# Fitting an antibody to an archaeal protein

The starting design is an antibody Fv, a pair of heavy-chain and light-chain variable domains, seated against the helices and C-terminal tail of a Nitrosopumilus output domain-containing protein from Candidatus Nitrosarchaeum limnium.

Target: MGNAVKIRYKLEGDKQYTTCIVTRVQYENFKILPIIKECEIIQRDVSITDEQIDVANQSLVEAIRKEGQD

Starting design: VH: EVQLVESGGGLVQPGGSLRLSCAASGFTYRLLLDHWVRQATGKGLEWVSGILPNEYPAYPDSVKGRFTISRENAKNSLYLQMNSLRAGDTAVYYCARRTSGSPGSKRSRLVWGQGTTVTVSS VL: DIQMTQSPSTLSASVGDRVTITCRASQSIDSYLAWYQQKPGKAPKLLIYKGSNLKSGVPSRFSGSGSGTEFTLTISSLQPDDFATYYCKQYDFQLTFGQGTKVEIK

Here is the predicted structure of the unmutated complex.
Amino acid sequence: MGNAVKIRYKLEGDKQYTTCIVTRVQYENFKILPIIKECEIIQRDVSITDEQIDVANQSLVEAIRKEGQD
Amino acid sequence: EVQLVESGGGLVQPGGSLRLSCAASGFTYRLLLDHWVRQATGKGLEWVSGILPNEYPAYPDSVKGRFTISRENAKNSLYLQMNSLRAGDTAVYYCARRTSGSPGSKRSRLVWGQGTTVTVSS
Amino acid sequence: DIQMTQSPSTLSASVGDRVTITCRASQSIDSYLAWYQQKPGKAPKLLIYKGSNLKSGVPSRFSGSGSGTEFTLTISSLQPDDFATYYCKQYDFQLTFGQGTKVEIK
């Protein structure tokens, strides 16, 4: 039984959703980024691997980088 | 206006330890990417640690296993625990923390502290 | 790791000169490159972000260009306040700085 979630989101300017499995903490981080225009849970109670955690972190860093001046 | 104040620098012998702190004022709480960057006298800027939005740390090989970054969001503070210090760790250490800026700003930016000096010498 | 190489390491110039500093990344960083100015005893100050965007409040004599692996900072007419050390920084992966370019009075 996992307590991670599958989410879908769009960055500003995206036409397609991106989906990924994220921890609860990562989901909260996606929700608060202004460049993330849509972010919602599409599946609950999933398991997450370390590789999936790393992918989600990279996605957050990418979004932060695109939003930031530097 | 966001201000960062580093503290905890000082003189320490090789093999010793120090804990650096970086307190922020004027920050809106953000789970973003924060960093420590150091600069030896007359040398360039060197990234020495970052902390990811889920509190996962990152380090270059030069400090991995010796330095530990952490964050205490309730106190709006970033930390660097430095162990097994070497002469090559002597530098000014800056915190660089990502903030959304002023109200109404849609772009984040790095805010730098004033630096705190670490000297590792016999 | 991405390596950033700046050239030159030191540059002697006179007020009024056109100054060009280059930064080369070991792999493509798209346009995720910033230029900073640093004076002794001070933290770095952002000049240019995302390769070519001038930060608010920075004089228009500063400009940036490039993408991918090669980037240029230009000061069109050097002023006394511009004698400083300049760093490029990538932010595509982990933060990596160039070694710096010291701009000195000739």
């Amino acid at each position: 039984m996992g307590n991670a979630v599958k989410i879908r989101y769009k960055l500003e300017g995206d036409k397609q959703y991106t989906t990924c499995i994220v921890t609860r903490v990562q989901y909260e981080n996606f929700k608060i980024l202004p460049i993330i225009k849509e972010c919602e849970i599409i599946q609950r109670d999933v398991s997450i691997t370390d590789e999936q955690i790393d992918v989600a972190n990279q996605s957050l860093v990418e979004a932060i980088r695109k939003e930031g001046q530097d | 206006e966001v201000q960062l104040v580093e503290s905890g620098g000082g003189l320490v012998q090789p093999g010793g330890s120090l804990r650096l702190s970086c307190a922020a004022s004027g920050f809106t709480y953000r789970l973003l990417l924060d960093h420590w960057v150091r600069q030896a006298t007359g040398k360039g800027l060197e990234w020495v640690s970052g902390i990811l939005p889920n509190e996962y740390p990152a380090y270059p090989d030069s400090v991995k296993g010796r330095f530990t970054i952490s964050r205490e969001n309730a106190k709006n503070s970033l930390y660097l625990q430095m162990n097994s210090l070497r002469a090559g760790d002597t530098a000014v250490y800056y915190c660089a923390r990502r903030t959304s800026g002023s109200p109404g700003s849609k772009r984040s930016r790095l805010v730098w502290g004033q630096g705190t000096t670490v000297t590792v010498s016999s | 790791d991405i390596q950033m190489t700046q050239s030159p390491s030191t540059l002697s110039a006179s007020v009024g000169d056109r100054v060009t500093i280059t930064c080369r990344a070991s792999q493509s960083i798209d346009s995720y490159l910033a230029w900073y100015q640093q004076k002794p005893g001070k933290a770095p100050k952002l000049l240019i972000y995302k390769g070519s965007n001038l930060k608010s409040g920075v004089p228009s004599r500063f400009s940036g260009s490039g993408s991918g692996t090669e980037f240029t900072l230009t000061i069109s007419s050097l002023q006394p306040d511009d004698f400083a050390t300049y760093y490029c920084k990538q932010y595509d992966f982990q933060l990596t700085f160039g070694q710096g370019t010291k701009v000195e009075i000739k």

Numbering is sequential along each chain, with no antibody scheme. The first and second heavy-chain loops meet target helix residues, including N29, N57, L60 and I64. The third heavy-chain loop and the light chain surround the target's end, from R65 to D70.

All structures and effects on binding here are computed predictions, not measurements. Each round alters the best design so far, called the reference.

## Round 1: Both chains, around the tail

The heavy chain takes R to K at position 107. The light chain takes Y to D at position 32, Y to L at 49 and K to R at 89. Heavy-chain R107 and light-chain Y49 rest against target Q69, light-chain Y32 covers target R65 and K66, and light-chain K89 hydrogen-bonds to the backbone of target D70.

The variant is predicted to perform far worse than the reference and is dropped. It has no reliable placement on the target. Removing aromatic rings around the tail may contribute, but no substitution can be singled out.

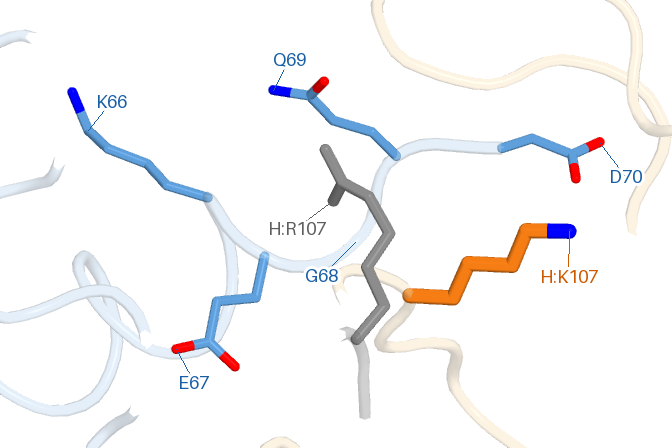
Heavy-chain R to K at position 107, with the old side chain gray, the new one orange and target K66 through D70 blue. Only one of the repeated predictions is pictured each time, with dashes for its possible hydrogen bonds; some don't hold up in repeat predictions, and the text doesn't count them.

## Round 2: Heavy-chain loops and light-chain position 91

The heavy chain takes P to N at position 53, E to T at 55 and K to R at 106, and the light chain takes Y to K at 91. The proline contacts target N29 and L60, the glutamate has no steady partner, and the old lysine grazes target P34 and E67. The tyrosine lies against target R65, Q69 and D70.

Given these substitutions, the model expects improved binding, and the variant becomes the reference. The pose shifts. Light-chain K91 hydrogen-bonds to the backbone of target R65 and G68, and heavy-chain R106 forms a salt bridge with target E12, while heavy-chain N53 only brushes target N29. Lysine's amino group suits exposed backbone carbonyls, though the gain belongs to the whole set.

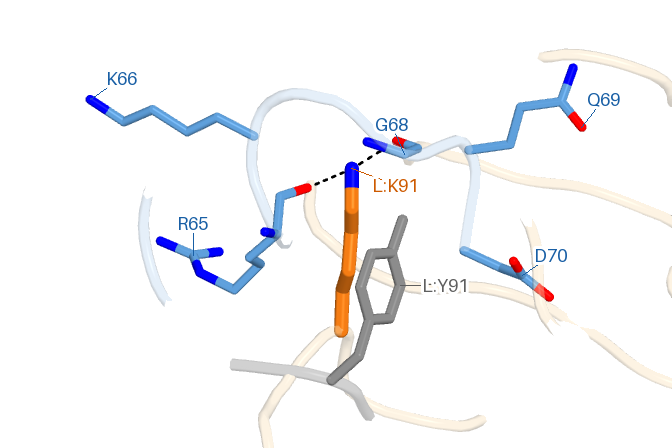
Light-chain Y to K at position 91, beside target R65, G68, Q69 and D70.

## Round 3: Heavy-chain position 100

The substitution is S to V at position 100, where serine just reaches target L33.

Following this change, the target is predicted to be bound better, so valine is kept. It settles against target I64, as does heavy-chain L33, suggesting that a small hydrophobic cluster helps.

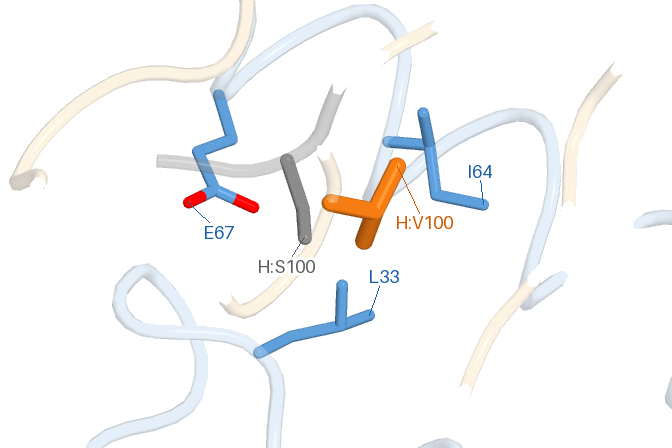
Heavy-chain S to V at position 100, with target L33, I64 and E67.

## Round 4: Heavy-chain position 33

Next is L to W at position 33, whose leucine leans on target I64.

This yields a much looser predicted binder, and leucine stays. Tryptophan reaches both target V61 and I64, but contacts fall away elsewhere, including heavy-chain L52 with target N57 and heavy-chain R98 with target I64. The bulky ring probably pushes its neighbors out of place.

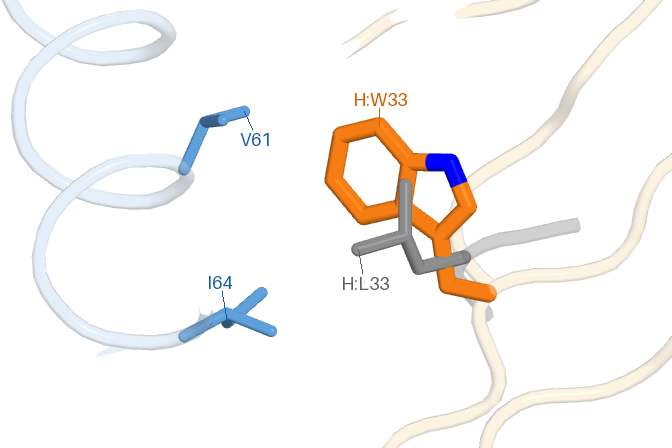
Heavy-chain L to W at position 33, with target V61 and I64.

## Round 5: Heavy-chain position 57

P to I at position 57 changes a residue with no lasting target contact.

The prediction: likely a better binder, and the new reference. Isoleucine has no steady partner either, but heavy-chain N53 and the backbone of heavy-chain T55 now hydrogen-bond to target N57, and that threonine meets target I53. Heavy-chain V100 leaves target I64. Removing proline's backbone constraint may let the second loop fit the helix more closely.

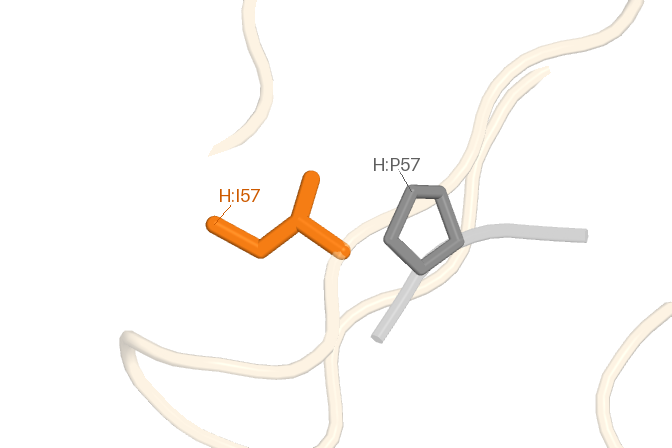
Heavy-chain P to I at position 57, with no target residue near enough to draw.

## Round 6: Across the heavy-chain loops

The substitutions are R to I at position 30, T to S at 55, Y to Q at 56 and R to S at 106. The threonine engages target I53 and N57, and the tyrosine lies on target N57 and V61. Both arginines make only glancing contact.

If tested, this variant is expected to come out far behind the reference, which stands. No dependable pose emerges. Serine and glutamine offer the helix less nonpolar surface, one possible cause among several.

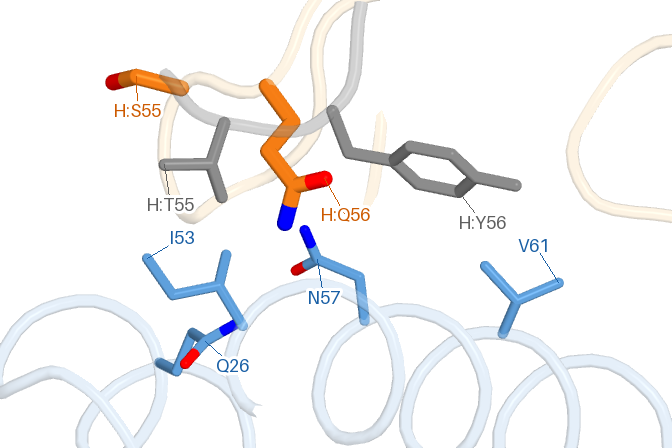
Heavy-chain Y to Q at position 56 and T to S at 55, overlaid on the earlier pose near target I53, N57 and V61.

## Round 7: Both chains, at the helices and tail

The heavy chain takes N to G at position 53, R to H at 106 and L to F at 110, and the light chain takes K to D at 91. The asparagine hydrogen-bonds to target N29 and N57, and the arginine skims target E12, P34 and E67. The leucine holds target D70, and the lysine engages target R65, G68 and D70.

In the model, the variant performs far worse and is discarded. Heavy-chain H106 gains hydrogen bonds to target K37 and the P34 backbone. However, glycine has no steady contact, phenylalanine scarcely reaches target D70, and aspartate keeps only a backbone bond to target R65. These losses apparently outweigh the gains.

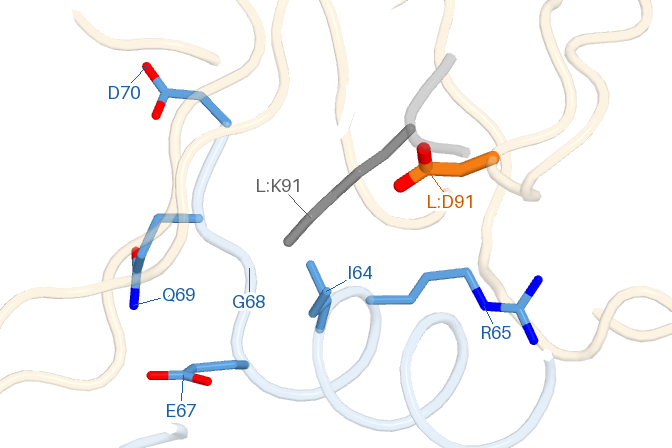
Light-chain K to D at position 91, with target R65 and E67 through D70.

## Round 8: Heavy-chain position 56

Y to F at position 56 removes the hydroxyl from a ring lying on target N57 and V61.

The model expects greatly diminished binding, so tyrosine remains. Phenylalanine keeps the same partners, but target N57 loses its contact with heavy-chain L52 and its bond to the heavy-chain T55 backbone. The hydroxyl may help position the loop, although the ring's own contacts do not explain the drop.

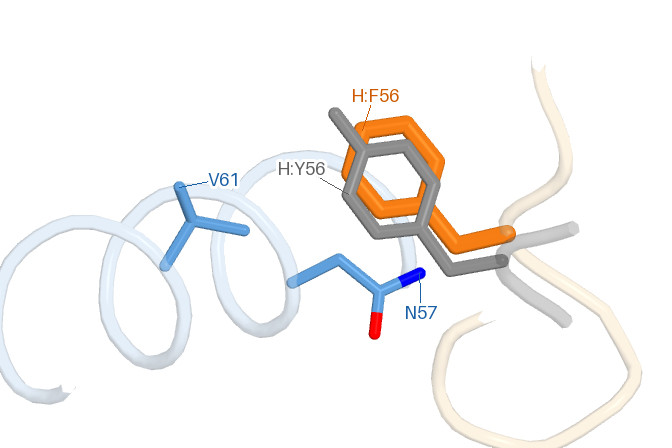
Heavy-chain Y to F at position 56, with target N57 and V61.

## Round 9: Heavy-chain position 105

S to G at position 105 replaces a serine that grazes target P34.

After this change, the target is predicted to be bound far worse, and serine is retained. Glycine still grazes target P34, and heavy-chain R107 gains a salt bridge to target E12, but heavy-chain T55 lets go of target I53 and N57. Added flexibility in one loop may alter how another sits.

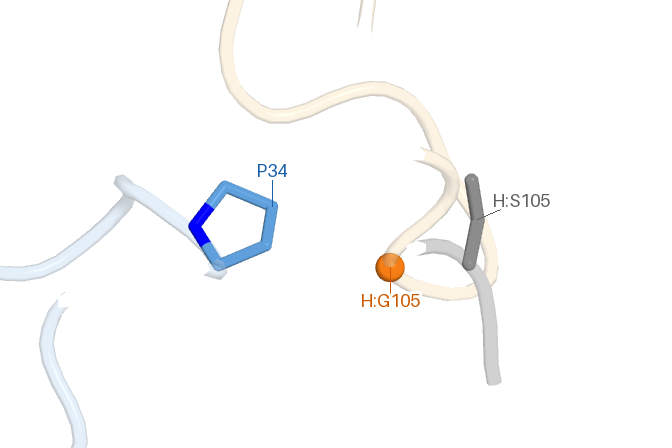
Heavy-chain S to G at position 105, beside target P34.

## Round 10: Heavy-chain position 28

The substitution is T to D at position 28, which has no regular target partner.

It yields a predicted binder about equivalent to the reference and is not carried forward. Aspartate also stays clear of the target, which probably explains the tolerance, although heavy-chain S108 loses a hydrogen bond to target E67.

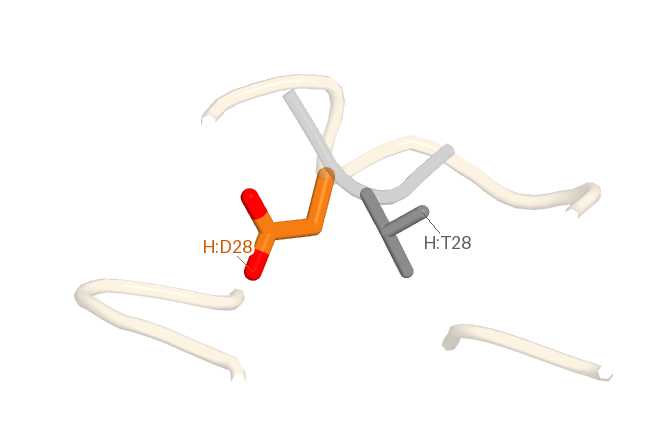
Heavy-chain T to D at position 28, with no target residue near enough to draw.

## Round 11: Heavy-chain loops and light-chain position 32

The heavy chain takes N to S at position 53, T to Y at 55 and S to R at 108, and the light chain takes Y to G at 32. The asparagine and threonine both hydrogen-bond to target N57, the old serine bonds to target E67 and Q69, and the old tyrosine covers target R65 and K66.

The prediction: likely a far poorer binder, leaving the reference unchanged. Its position on the target is uncertain. Crowding at small polar sites and loss of the light-chain ring are both plausible causes.

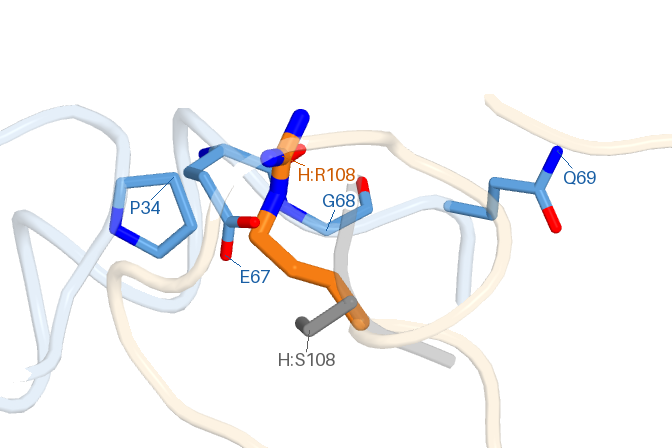
Heavy-chain S to R at position 108, overlaid on the earlier pose near target P34, E67, G68 and Q69.

## Round 12: Heavy-chain loops and light-chain position 29

The heavy chain takes L to D at position 52, T to G at 55 and R to P at 109, and the light chain takes I to Y at 29. The leucine contacts target N57 and L60, and the threonine target I53 and N57. The arginine brushes target Q69 and D70, and the isoleucine target R65.

In a test, this variant is predicted to finish far behind, so it is set aside. The model cannot place it with confidence. A charge beside target L60, or backbone changes from glycine and proline, could be responsible.

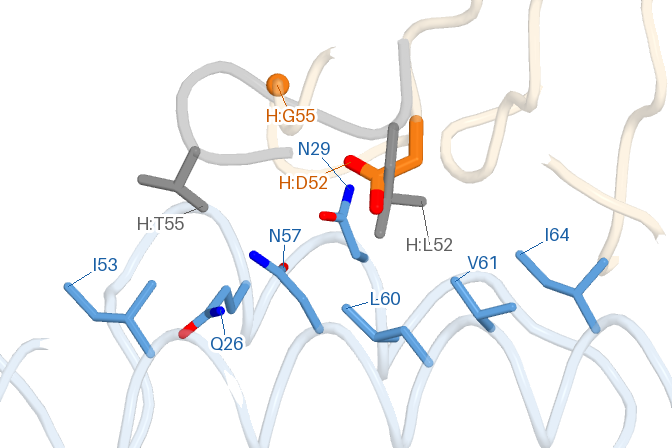
Heavy-chain L to D at position 52 and T to G at 55, overlaid on the earlier pose near target I53, N57 and L60.

## Round 13: Heavy-chain position 100

V to L at position 100 lengthens a side chain that now rests on target P34.

The variant is predicted to perform worse than the reference, which keeps valine. Leucine meets target I32 instead, and heavy-chain L33 loses target I64. With serine also behind valine, the site seems to prefer a compact hydrophobic residue.

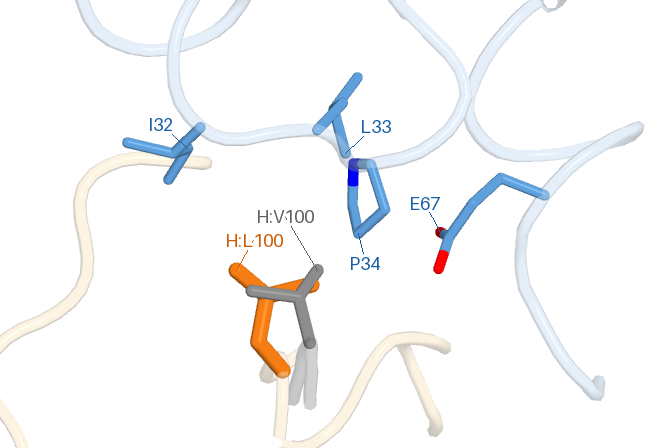
Heavy-chain V to L at position 100, with target I32, L33, P34 and E67.

## Round 14: Heavy-chain position 55

T to I at position 55 replaces a residue that touches target I53 and hydrogen-bonds to target N57 through both backbone and side chain.

The model expects diminished binding, and threonine stays. Isoleucine preserves the contact with target I53 but loses the hydrogen bonds. Both residues branch near the backbone, so the missing hydroxyl is the likely cause.

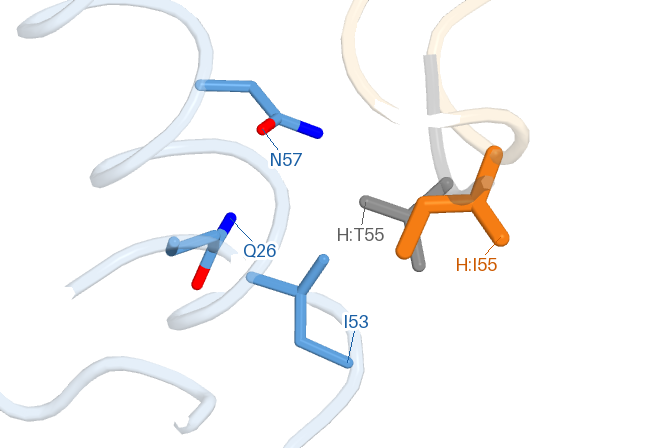
Heavy-chain T to I at position 55, with target Q26, I53 and N57.

## Round 15: Light-chain position 91

K to D at position 91 now appears alone. The lysine hydrogen-bonds to the backbone of target R65 and G68 and lies against target D70.

Following this substitution, the target is predicted to be bound far worse, so lysine remains. Aspartate hardly reaches target R65, and the second heavy-chain loop loses bonds to target N57. A short carboxylate cannot donate lysine's hydrogen bonds and is probably repelled by the acidic tail.

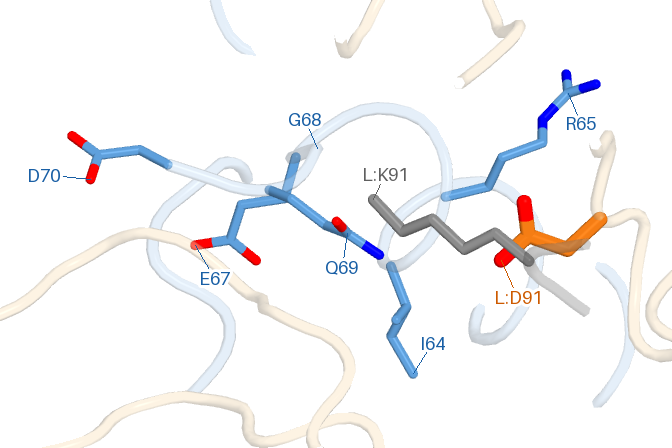
Light-chain K to D at position 91, near target R65, G68 and D70.

## Round 16: Heavy-chain loops and light-chain position 91

The heavy chain takes L to R at position 32, T to M at 55 and S to L at 105, and the light chain takes K to R at 91. The old leucine touches target I32, the threonine target I53 and N57, and the serine, faintly, target P34. The lysine holds the tail.

Together these yield a much looser predicted binder, which is not kept. Heavy-chain R32 and L105 have no steady partners, while heavy-chain M55 keeps the backbone bond to target N57 but not the side-chain bond. Light-chain R91 preserves lysine's hydrogen bonds but brings its positive charge close to target R65. Repulsion may contribute, though its effect is not isolated.

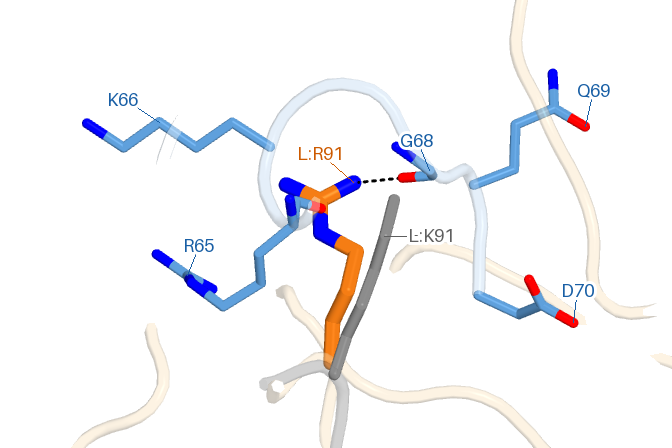
Light-chain K to R at position 91, with the old binder overlaid on the new pose near target R65, K66, G68 and D70.

## What the predictions favor

The best design comes from round 5 and is predicted to bind far better than the start, with a confidently modelled interface. It carries heavy-chain N53, T55, I57, V100 and R106, plus light-chain K91.

Final design: VH: EVQLVESGGGLVQPGGSLRLSCAASGFTYRLLLDHWVRQATGKGLEWVSGILNNTYIAYPDSVKGRFTISRENAKNSLYLQMNSLRAGDTAVYYCARRTVGSPGSRRSRLVWGQGTTVTVSS VL: DIQMTQSPSTLSASVGDRVTITCRASQSIDSYLAWYQQKPGKAPKLLIYKGSNLKSGVPSRFSGSGSGTEFTLTISSLQPDDFATYYCKQKDFQLTFGQGTKVEIK

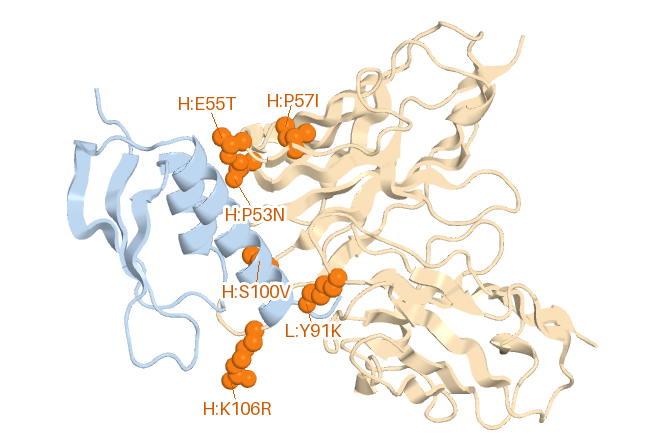
The final complex, with the target pale blue, the binder pale orange and side chains that differ from the start as orange spheres.

At the target's tail, the predictions favor a long, slender hydrogen-bond donor, lysine, at light-chain position 91. Light-chain Y32, Y36, Y49 and K89 and heavy-chain R98, R107, S108 and L110 complete that enclosure, though none was varied alone.

Along the helix around target N57, they favor a heavy-chain loop with hydrophobic L52, small hydrogen-bonding N53 and T55, tyrosine at 56, and isoleucine over proline at 57. Single substitutions support the last three choices. Near target I64 and P34, modest hydrophobic side chains fare best: leucine at heavy-chain position 33 and valine at 100.

The predictions argue against an acid at light-chain position 91 and, in the heavy chain, against extra bulk at 33 or 100, glycine at 105, and removing the hydroxyl at 55 or 56. Even for a distant substitution, check that the hydrogen bonds to target N57 survive.